# Nanobody substitutions against a 6-phosphogluconate dehydrogenase NADP-binding domain-containing protein

The target is a 6-phosphogluconate dehydrogenase NADP-binding domain-containing protein from a Pelagibacteraceae bacterium.

Target sequence: MVNFDEGLIMRIGFIGLGNVGGKLASNLFNNNFDLTVFDKDNEVLNQFKNKGTKVASSIEQLVSNNDILITCLPSPEACNEVIESSKGIAAYIKENQIWMEMSTTDEDQLKNMLYL

Starting nanobody, numbered sequentially along the chain: QVQLVQSGGGLVQAGGSLRLSCAASVRSARIILMGWYRQAPGKQRELVADILAGIFKRYADSGKGRFTISRDNAKNTVYLQMNRLKPEDTAVYYCHAIYLDEDDSDAWGQGTQVTVSS

Backbone model:
């Protein structure tokens, strides 16, 4: 039986279920992480739901219910919409949450967007 | 395609220590999760420890307090320090990684035997 050593179960919210992001999210789920997923495409979101993965109905719900946020998006336009729109991550993210942006190829950085 | 190359392992007396290493041999992959599994004869493969994004660590109860996972991000290398080894730690240890790639998303190392004698 596997238990988290740090005494807490870290809830992970994952946005971006395209070809690459969907594979990554599926692997995290299959490795027993506490994972909730979101994508604006309801067809792909329902595929994850049908496999037993928790899904969010909005970016707000995803951000509000998780400790770690992961984004894996196919383009700068998708990133801007998910992050900076009026209903995007920036509108809802709080201090003490960690955001890991995986869409970039910059291997030297983990992104913590907000620490208040 | 990511290839994982393991080193370390071997025969050690109970109470001893070993350090396992696992390096990713390709530079283009972004690896989000690295970890260690083990499989003893007649047993299912089980998670020992993993590390998400180089910072969030998980440990199985069997090695908790005795084993430490760490990652050197510059070398894409994960380590498992195993202290106070017991005969029941005897197993083949496998490195595992989850990564971003167009065609594949995980890889396994070749396995290394750890034998703990009484």
């Amino acid at each position: 039986m596997v238990n988290f050593d740090e005494g807490l179960i870290m809830r992970i919210g994952f946005i971006g279920l395209g070809n690459v992001g969907g594979k990554l999210a599926s692997n995290l789920f299959n490795n027993n992480f506490d994972l909730t997923v979101f994508d604006k495409d309801n067809e792909v979101l329902n595929q994850f739901k049908n496999k037993g993965t928790k899904v969010a109905s909005s970016i707000e719900q995803l951000v509000s219910n998780n400790d770690i946020l992961i984004t894996c998006l196919p383009s700068p336009e998708a990133c801007n919409e998910v992050i900076e729109s009026s209903k995007g991550i920036a509108a809802y993210i709080k201090e003490n949450q960690i955001w890991m942006e995986m869409s970039t190829t910059d291997e030297d950085q983990l992104k913590n967007m907000l620490y208040l | 395609q990511v290839q994982l190359v393991q080193s370390g392992g071997g025969l050690v007396q109970a109470g001893g220590s070993l350090r396992l290493s696992c390096a990713a041999s390709v530079r283009s992959a972004r690896i989000i999760l690295m970890g260690w599994y083990r499989q003893a004869p007649g047993k299912q493969r089980e998670l020992v420890a993993d590390i998400l994004a180089g910072i969030f660590k998980r440990y199985a109860d069997s090695g908790k307090g005795r084993f430490t996972i760490s990652r050197d991000n510059a070398k894409n290398t994960v380590y498992l320090q195993m202290n106070r080894l017991k005969p029941e730690d005897t197993a083949v240890y496998y490195c595992h990684a989850i990564y971003l790639d167009e065609d594949d998303s995980d890889a396994w190392g070749q396995g290394t035997q750890v034998t703990v004698s009484s």

All structures and outcomes described here are computational predictions, not experimental measurements.

## CDR2 and the neighbouring loops

The first mutant changes the binder from R to L at position 58, D to S at position 101 and D to Y at position 103. It underperforms the starting design in silico. Binder R58 in CDR2 lies against target F4 and F33 and hydrogen-bonds to the backbone of target N31 and N32. Leucine cannot form these bonds and keeps only the F33 contact, and the nanobody settles differently. The replaced CDR3 aspartates only graze the target, so losing the arginine is the likeliest cause, although it is not isolated.

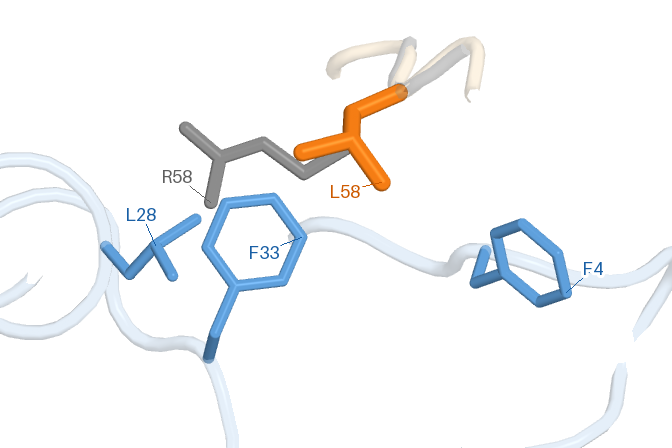
R to L at position 58 near target F4, L28 and F33, with the old side chain in gray, the new one in orange and target residues in blue. The close-ups each come from a single predicted structure, whose polar contacts are dashed; only those that persist from model to model count as bonds in the text.

The next mutant combines K to Q at position 57, Y to F at position 59 and I to F at position 98, and is expected to be a weaker binder than the starting design. Binder Q57 reaches target M1, while F59 loses the contact with target D5. In CDR3, binder F98 trades target N27 for L28 and F33 and keeps N31. The nanobody moves, and its I32 leaves target L24 and M102. The larger ring may gain its contacts at the expense of CDR1.

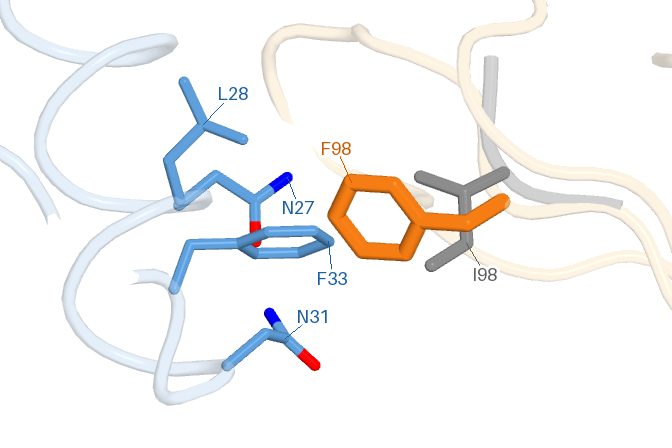
I to F at position 98, with target N27, L28, N31 and F33.

Substituting R to G at position 30, I to V at position 32 and L to Y at position 52 is predicted to be strongly deleterious. No reliable binding arrangement emerges, so the new contacts are unknown. In the starting design, binder R30 meets target M102 and the D106 backbone, binder I32 rests on target L24, M100 and M102, and binder L52 touches target F33. Trimming CDR1 while enlarging a CDR2 side chain could spoil this largely hydrophobic fit in several ways.

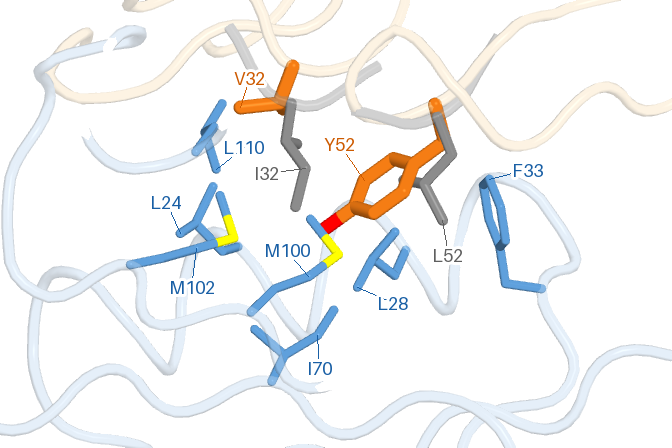
L to Y at position 52 and I to V at position 32, with target L24, F33, M100 and M102.

A mutant with I to L at position 32, Y to F at position 59 and I to L at position 98 outperforms the starting design in silico and becomes the best design so far. Binder L32 contacts target L28 instead of L24 and retains M100 and M102. Binder L98 keeps target N27 but releases N31, and binder F59 adds a backbone hydrogen bond with target N3. The backbones of binder E102 and D103 also gain bonds to target N19 and K23, respectively. Leucine branches farther from the backbone than isoleucine and may seat these loops better, but no single substitution can be credited.

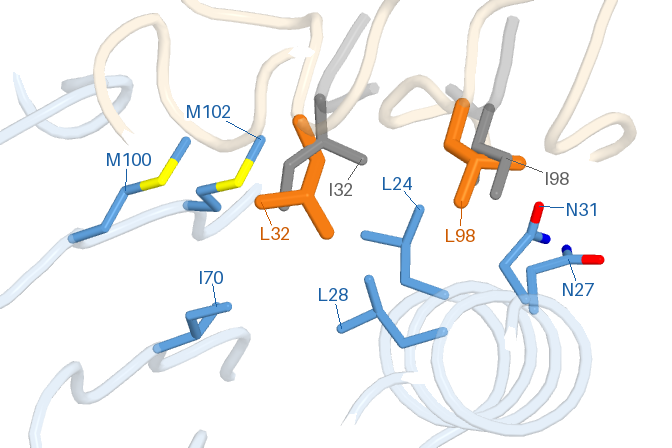
I to L at positions 32 and 98, with target N27, L28, N31, M100 and M102.

## CDR3 and the target helix around K23

On this new background, S to N at position 105 is predicted to be neutral and is not kept. The binder's serine hydrogen-bonds to target N27, whereas asparagine lies against target K23 and L24. The new packing may offset the lost bond.

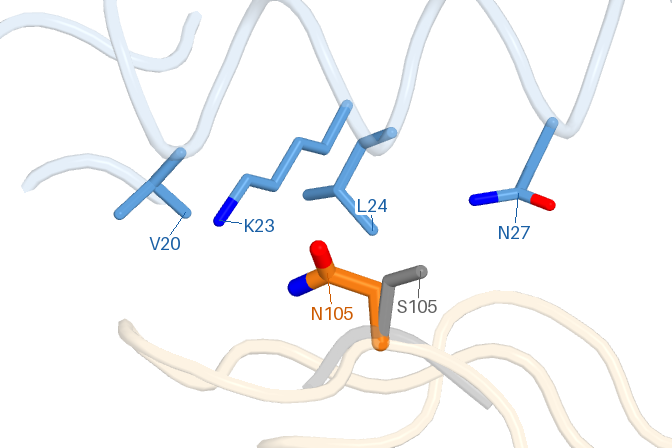
S to N at position 105, with target V20, K23, L24 and N27.

The mutant with L to A at position 100 is expected to be a stronger binder, and it takes over as the best design so far. Binder L100 rests against target V20 and T104, while alanine only brushes V20, L24 and M102. Its neighbours gain, however: the backbone of binder D101 bonds to target K23, and binder E102 adds a hydrogen bond to target N19 and a contact with V20. Some contacts elsewhere disappear, including that of binder L32 with target M102. Since the substitution is made alone, the benefit belongs to it, probably because a small side chain lets CDR3 fit the helix more closely.

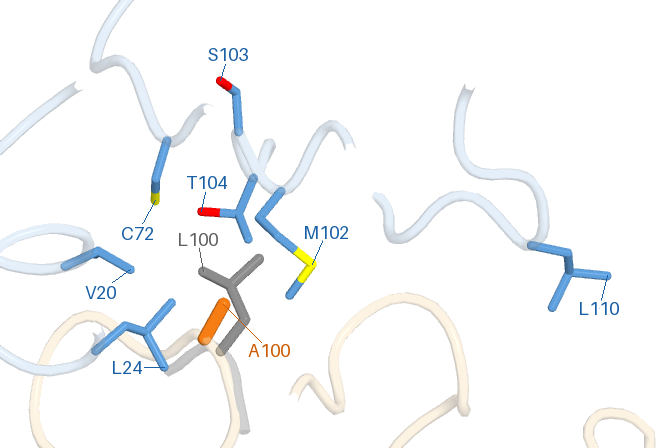
L to A at position 100, with target V20, L24, M102 and T104.

Changing S to V at position 105 makes no appreciable difference in silico, so serine stays. Valine cannot hydrogen-bond to target N27 but touches target K23 and L24. The backbone bonds from binder D101 and E102 to K23 are lost, while binder L32 regains target M102. As with asparagine, the trade appears even.

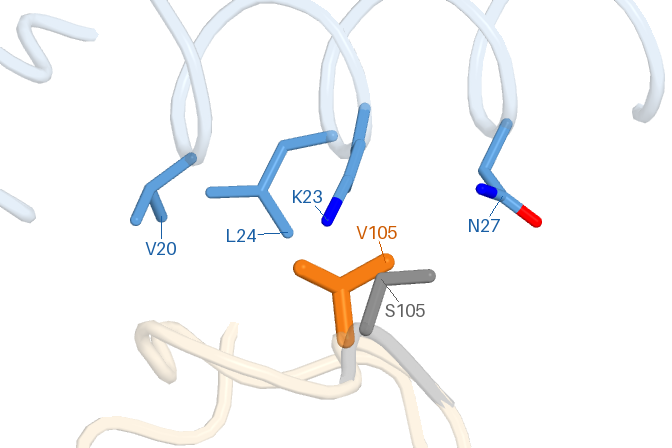
S to V at position 105, with target V20, K23, L24 and N27.

## The interface rim and the hydrophobic patch

Together, F to Y at position 59, D to E at position 104 and D to E at position 106 are predicted to be neutral and are not adopted. Binder F59 has no consistent partner in the best design so far, and tyrosine only skims target residues N3 to D5. The acidic CDR3 residues have at most marginal contacts before and after, which may explain why these conservative changes are tolerated.

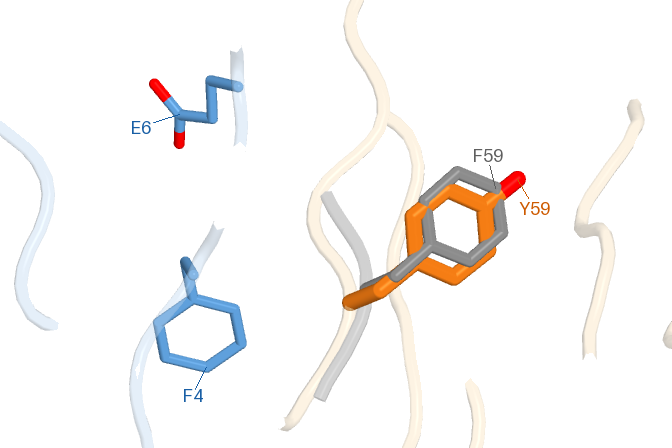
F to Y at position 59, with target F4 and E6.

With S to P at position 28, A to F at position 53 and D to E at position 104, the nanobody is expected to be a much weaker binder. Binder A53 in CDR2 touches target M100, and phenylalanine extends to I70 and M102 as well. The nanobody is repositioned, however: its L32 loses target I70 and M100, and its L52 loses target I12. The ring seems to compete with L32 for the same surface. Binder positions 28 and 104 make no lasting contact, although proline could also alter the shape of CDR1.

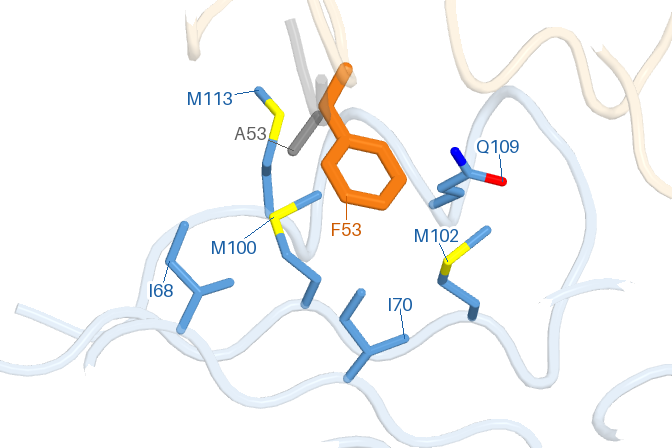
A to F at position 53, with target I68, I70, M100 and M102.

Another mutant carries R to W at position 27, L to E at position 52 and S to D at position 105. It underperforms the best design so far by a wide margin in silico, and its placement on the target is uncertain. Binder R27 only grazes target D108, and position 105 has tolerated uncharged replacements. Binder L52, by contrast, sits against target I12 and F33, where a charged carboxylate would be costly to bury. This is the most plausible cause, though the other substitutions may contribute.

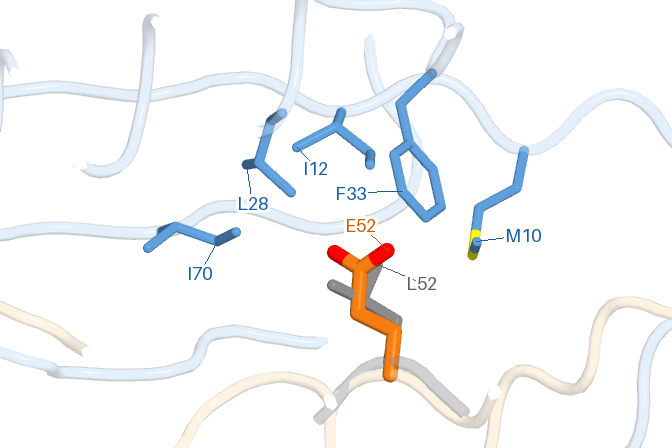
L to E at position 52, with target M10, I12, L28 and F33.

The combination of R to I at position 30, L to Y at position 98 and D to S at position 103 is predicted to be highly deleterious. Binder I30 firms up a marginal contact with target M102 and bonds through its backbone to target Q109. Binder Y98 keeps target N27 and adds a hydrogen bond to N31, while position 103 still only brushes target K23. These local gains do not explain the result. The nanobody does reorient, pulling its I55 off target I98, and the earlier phenylalanine mutant also moved, which suggests that a ring fits poorly at binder position 98.

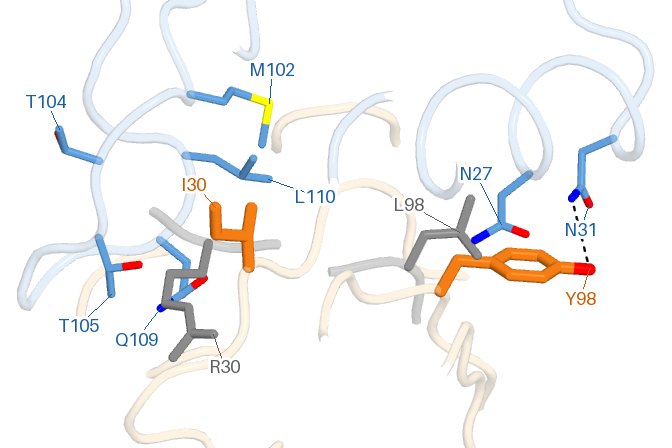
R to I at position 30 and L to Y at position 98, with target N27, N31, M102 and Q109.

Introducing K to S at position 57, Y to R at position 99 and E to Q at position 102 gives what is expected to be a far weaker binder. Binder positions 57 and 99 have little or no target contact in either form. Binder E102 hydrogen-bonds to target N19 and K23 and lies against V20, whereas glutamine holds none of these. Binder D101 and S105 also lose contacts with K23. Removing a negative charge and adding a positive one may disfavor CDR3 near this lysine, but the effects are not separated.

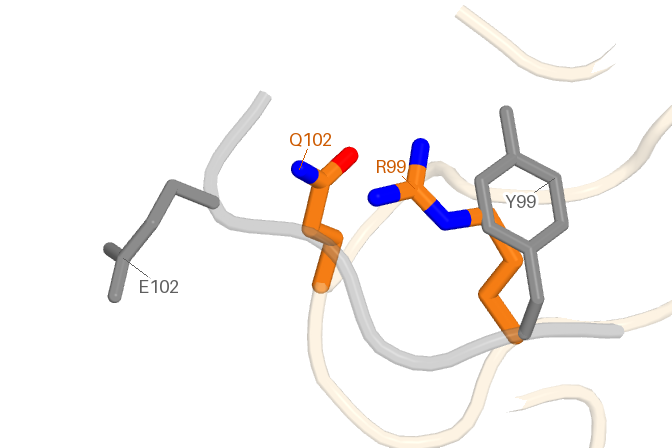
E to Q at position 102 and Y to R at position 99, with no target residue close enough to be drawn.

## Edge positions and the CDR1 and CDR3 loops

On its own, F to Y at position 59 performs on a par with the best design so far in silico, and phenylalanine is retained. The binder's tyrosine makes only glancing contact with target N3 and D5. This hints that the leucines drove the earlier gain that included F59, although the background now differs.

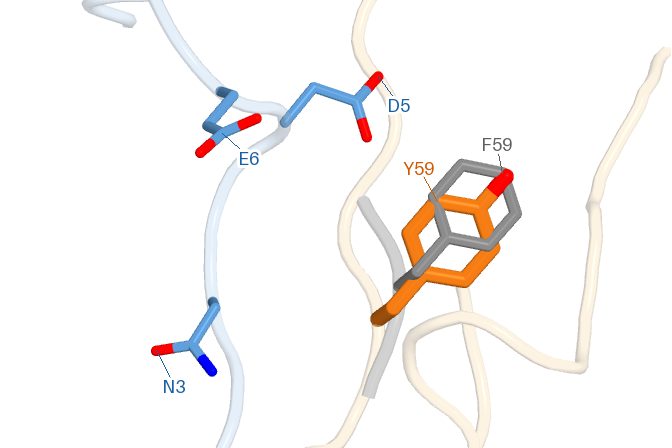
F to Y at position 59, with target N3, D5 and E6.

For A to S at position 29, the predicted effect is neutral, and alanine remains. Binder A29 in CDR1 touches target L110, while the more polar serine only grazes target M102. The L110 contact therefore seems dispensable.

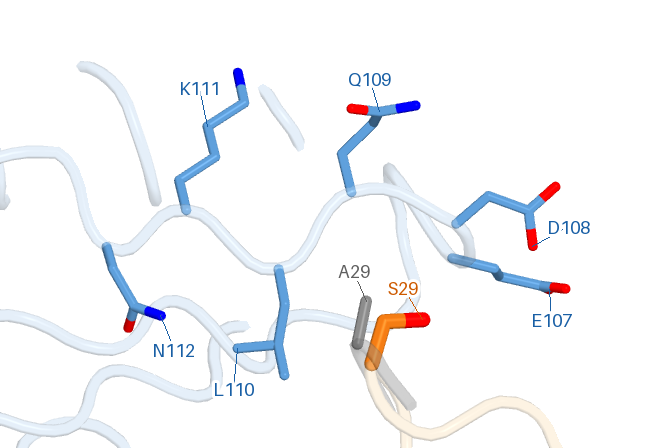
A to S at position 29, with target D108, Q109, L110 and K111.

The mutant with D to S at position 101 is expected to be neither a stronger nor a weaker binder and is not carried forward. The binder's backbone bond to target K23 gives way to faint contacts with V20 and K23. Neither that bond nor this negative charge appears essential.

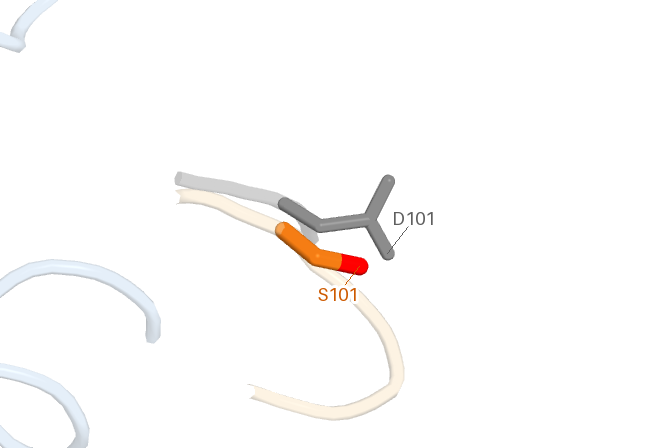
D to S at position 101, with no target residue close enough to be drawn.

Combining R to G at position 30, A to L at position 100 and D to S at position 101 underperforms the best design so far in silico. Binder position 30 stays marginal to the interface, and S101 again lacks the bond to target K23. Binder L100 presses against target V20, L24 and M102, but the nanobody shifts, its E102 loses a hydrogen bond to target N19, and its I55 leaves target I98. Because S101 alone is neutral and alanine outperformed leucine earlier, the restored bulk is the likely cause, although glycine may contribute.

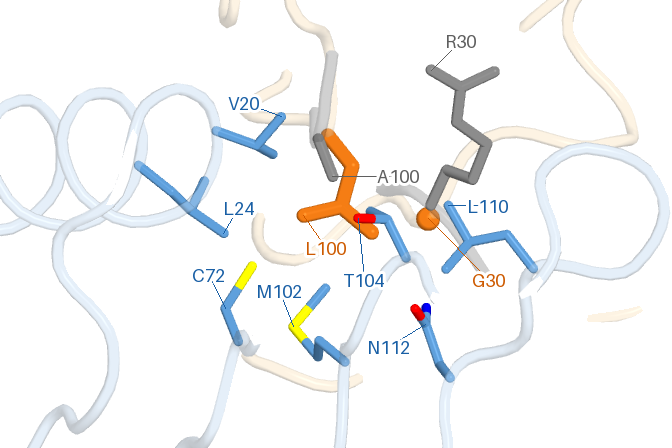
A to L at position 100 and R to G at position 30, with target V20, L24, M102 and T104.

## Overall design and target preferences

The best design overall carries I to L at position 32, Y to F at position 59, I to L at position 98 and L to A at position 100. It is expected to be a much stronger binder than the starting nanobody, and its interface is modelled with confidence.

Final sequence: QVQLVQSGGGLVQAGGSLRLSCAASVRSARILLMGWYRQAPGKQRELVADILAGIFKRFADSGKGRFTISRDNAKNTVYLQMNRLKPEDTAVYYCHALYADEDDSDAWGQGTQVTVSS

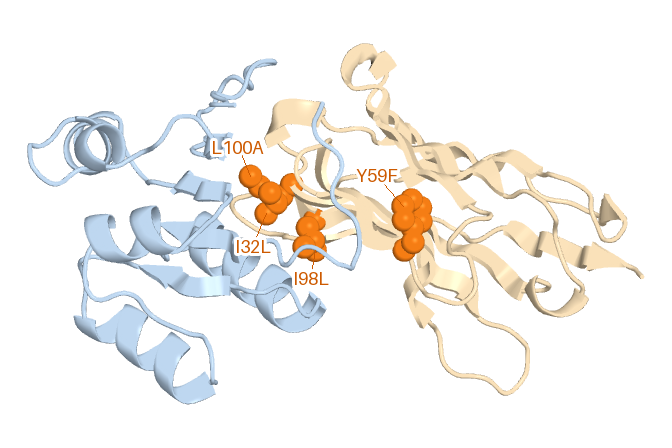
The final complex, with the target in pale blue, the binder in pale orange and side chains that differ from the start as orange spheres.

The predictions favor medium-sized aliphatic side chains on the target's hydrophobic patch: binder L32 against target L24, L28, I70 and M100, and binder L52 against target I12 and F33. Binder I55 and F56 extend this cover to target I98 and M10, and a small residue at binder position 53 appears to leave room for L32.

Along the target helix, they favor leucine at binder position 98 beside target N27, alanine at position 100, and glutamate at position 102 bonding to target N19 and K23. Binder R58 and Y37 supply hydrogen bonds to target N31. Of these preferences, only alanine at position 100 rests on an isolated substitution. Binder positions 29, 59, 101 and 105 tolerate the uncharged replacements tried singly.

The predictions argue against added bulk at binder position 100 and, from combined mutants only, against aromatic rings at 52, 53 or 98, a charge at 52, and the loss of R58 or E102. On this target, a larger side chain that gains contacts of its own often appears to cost its neighbours more.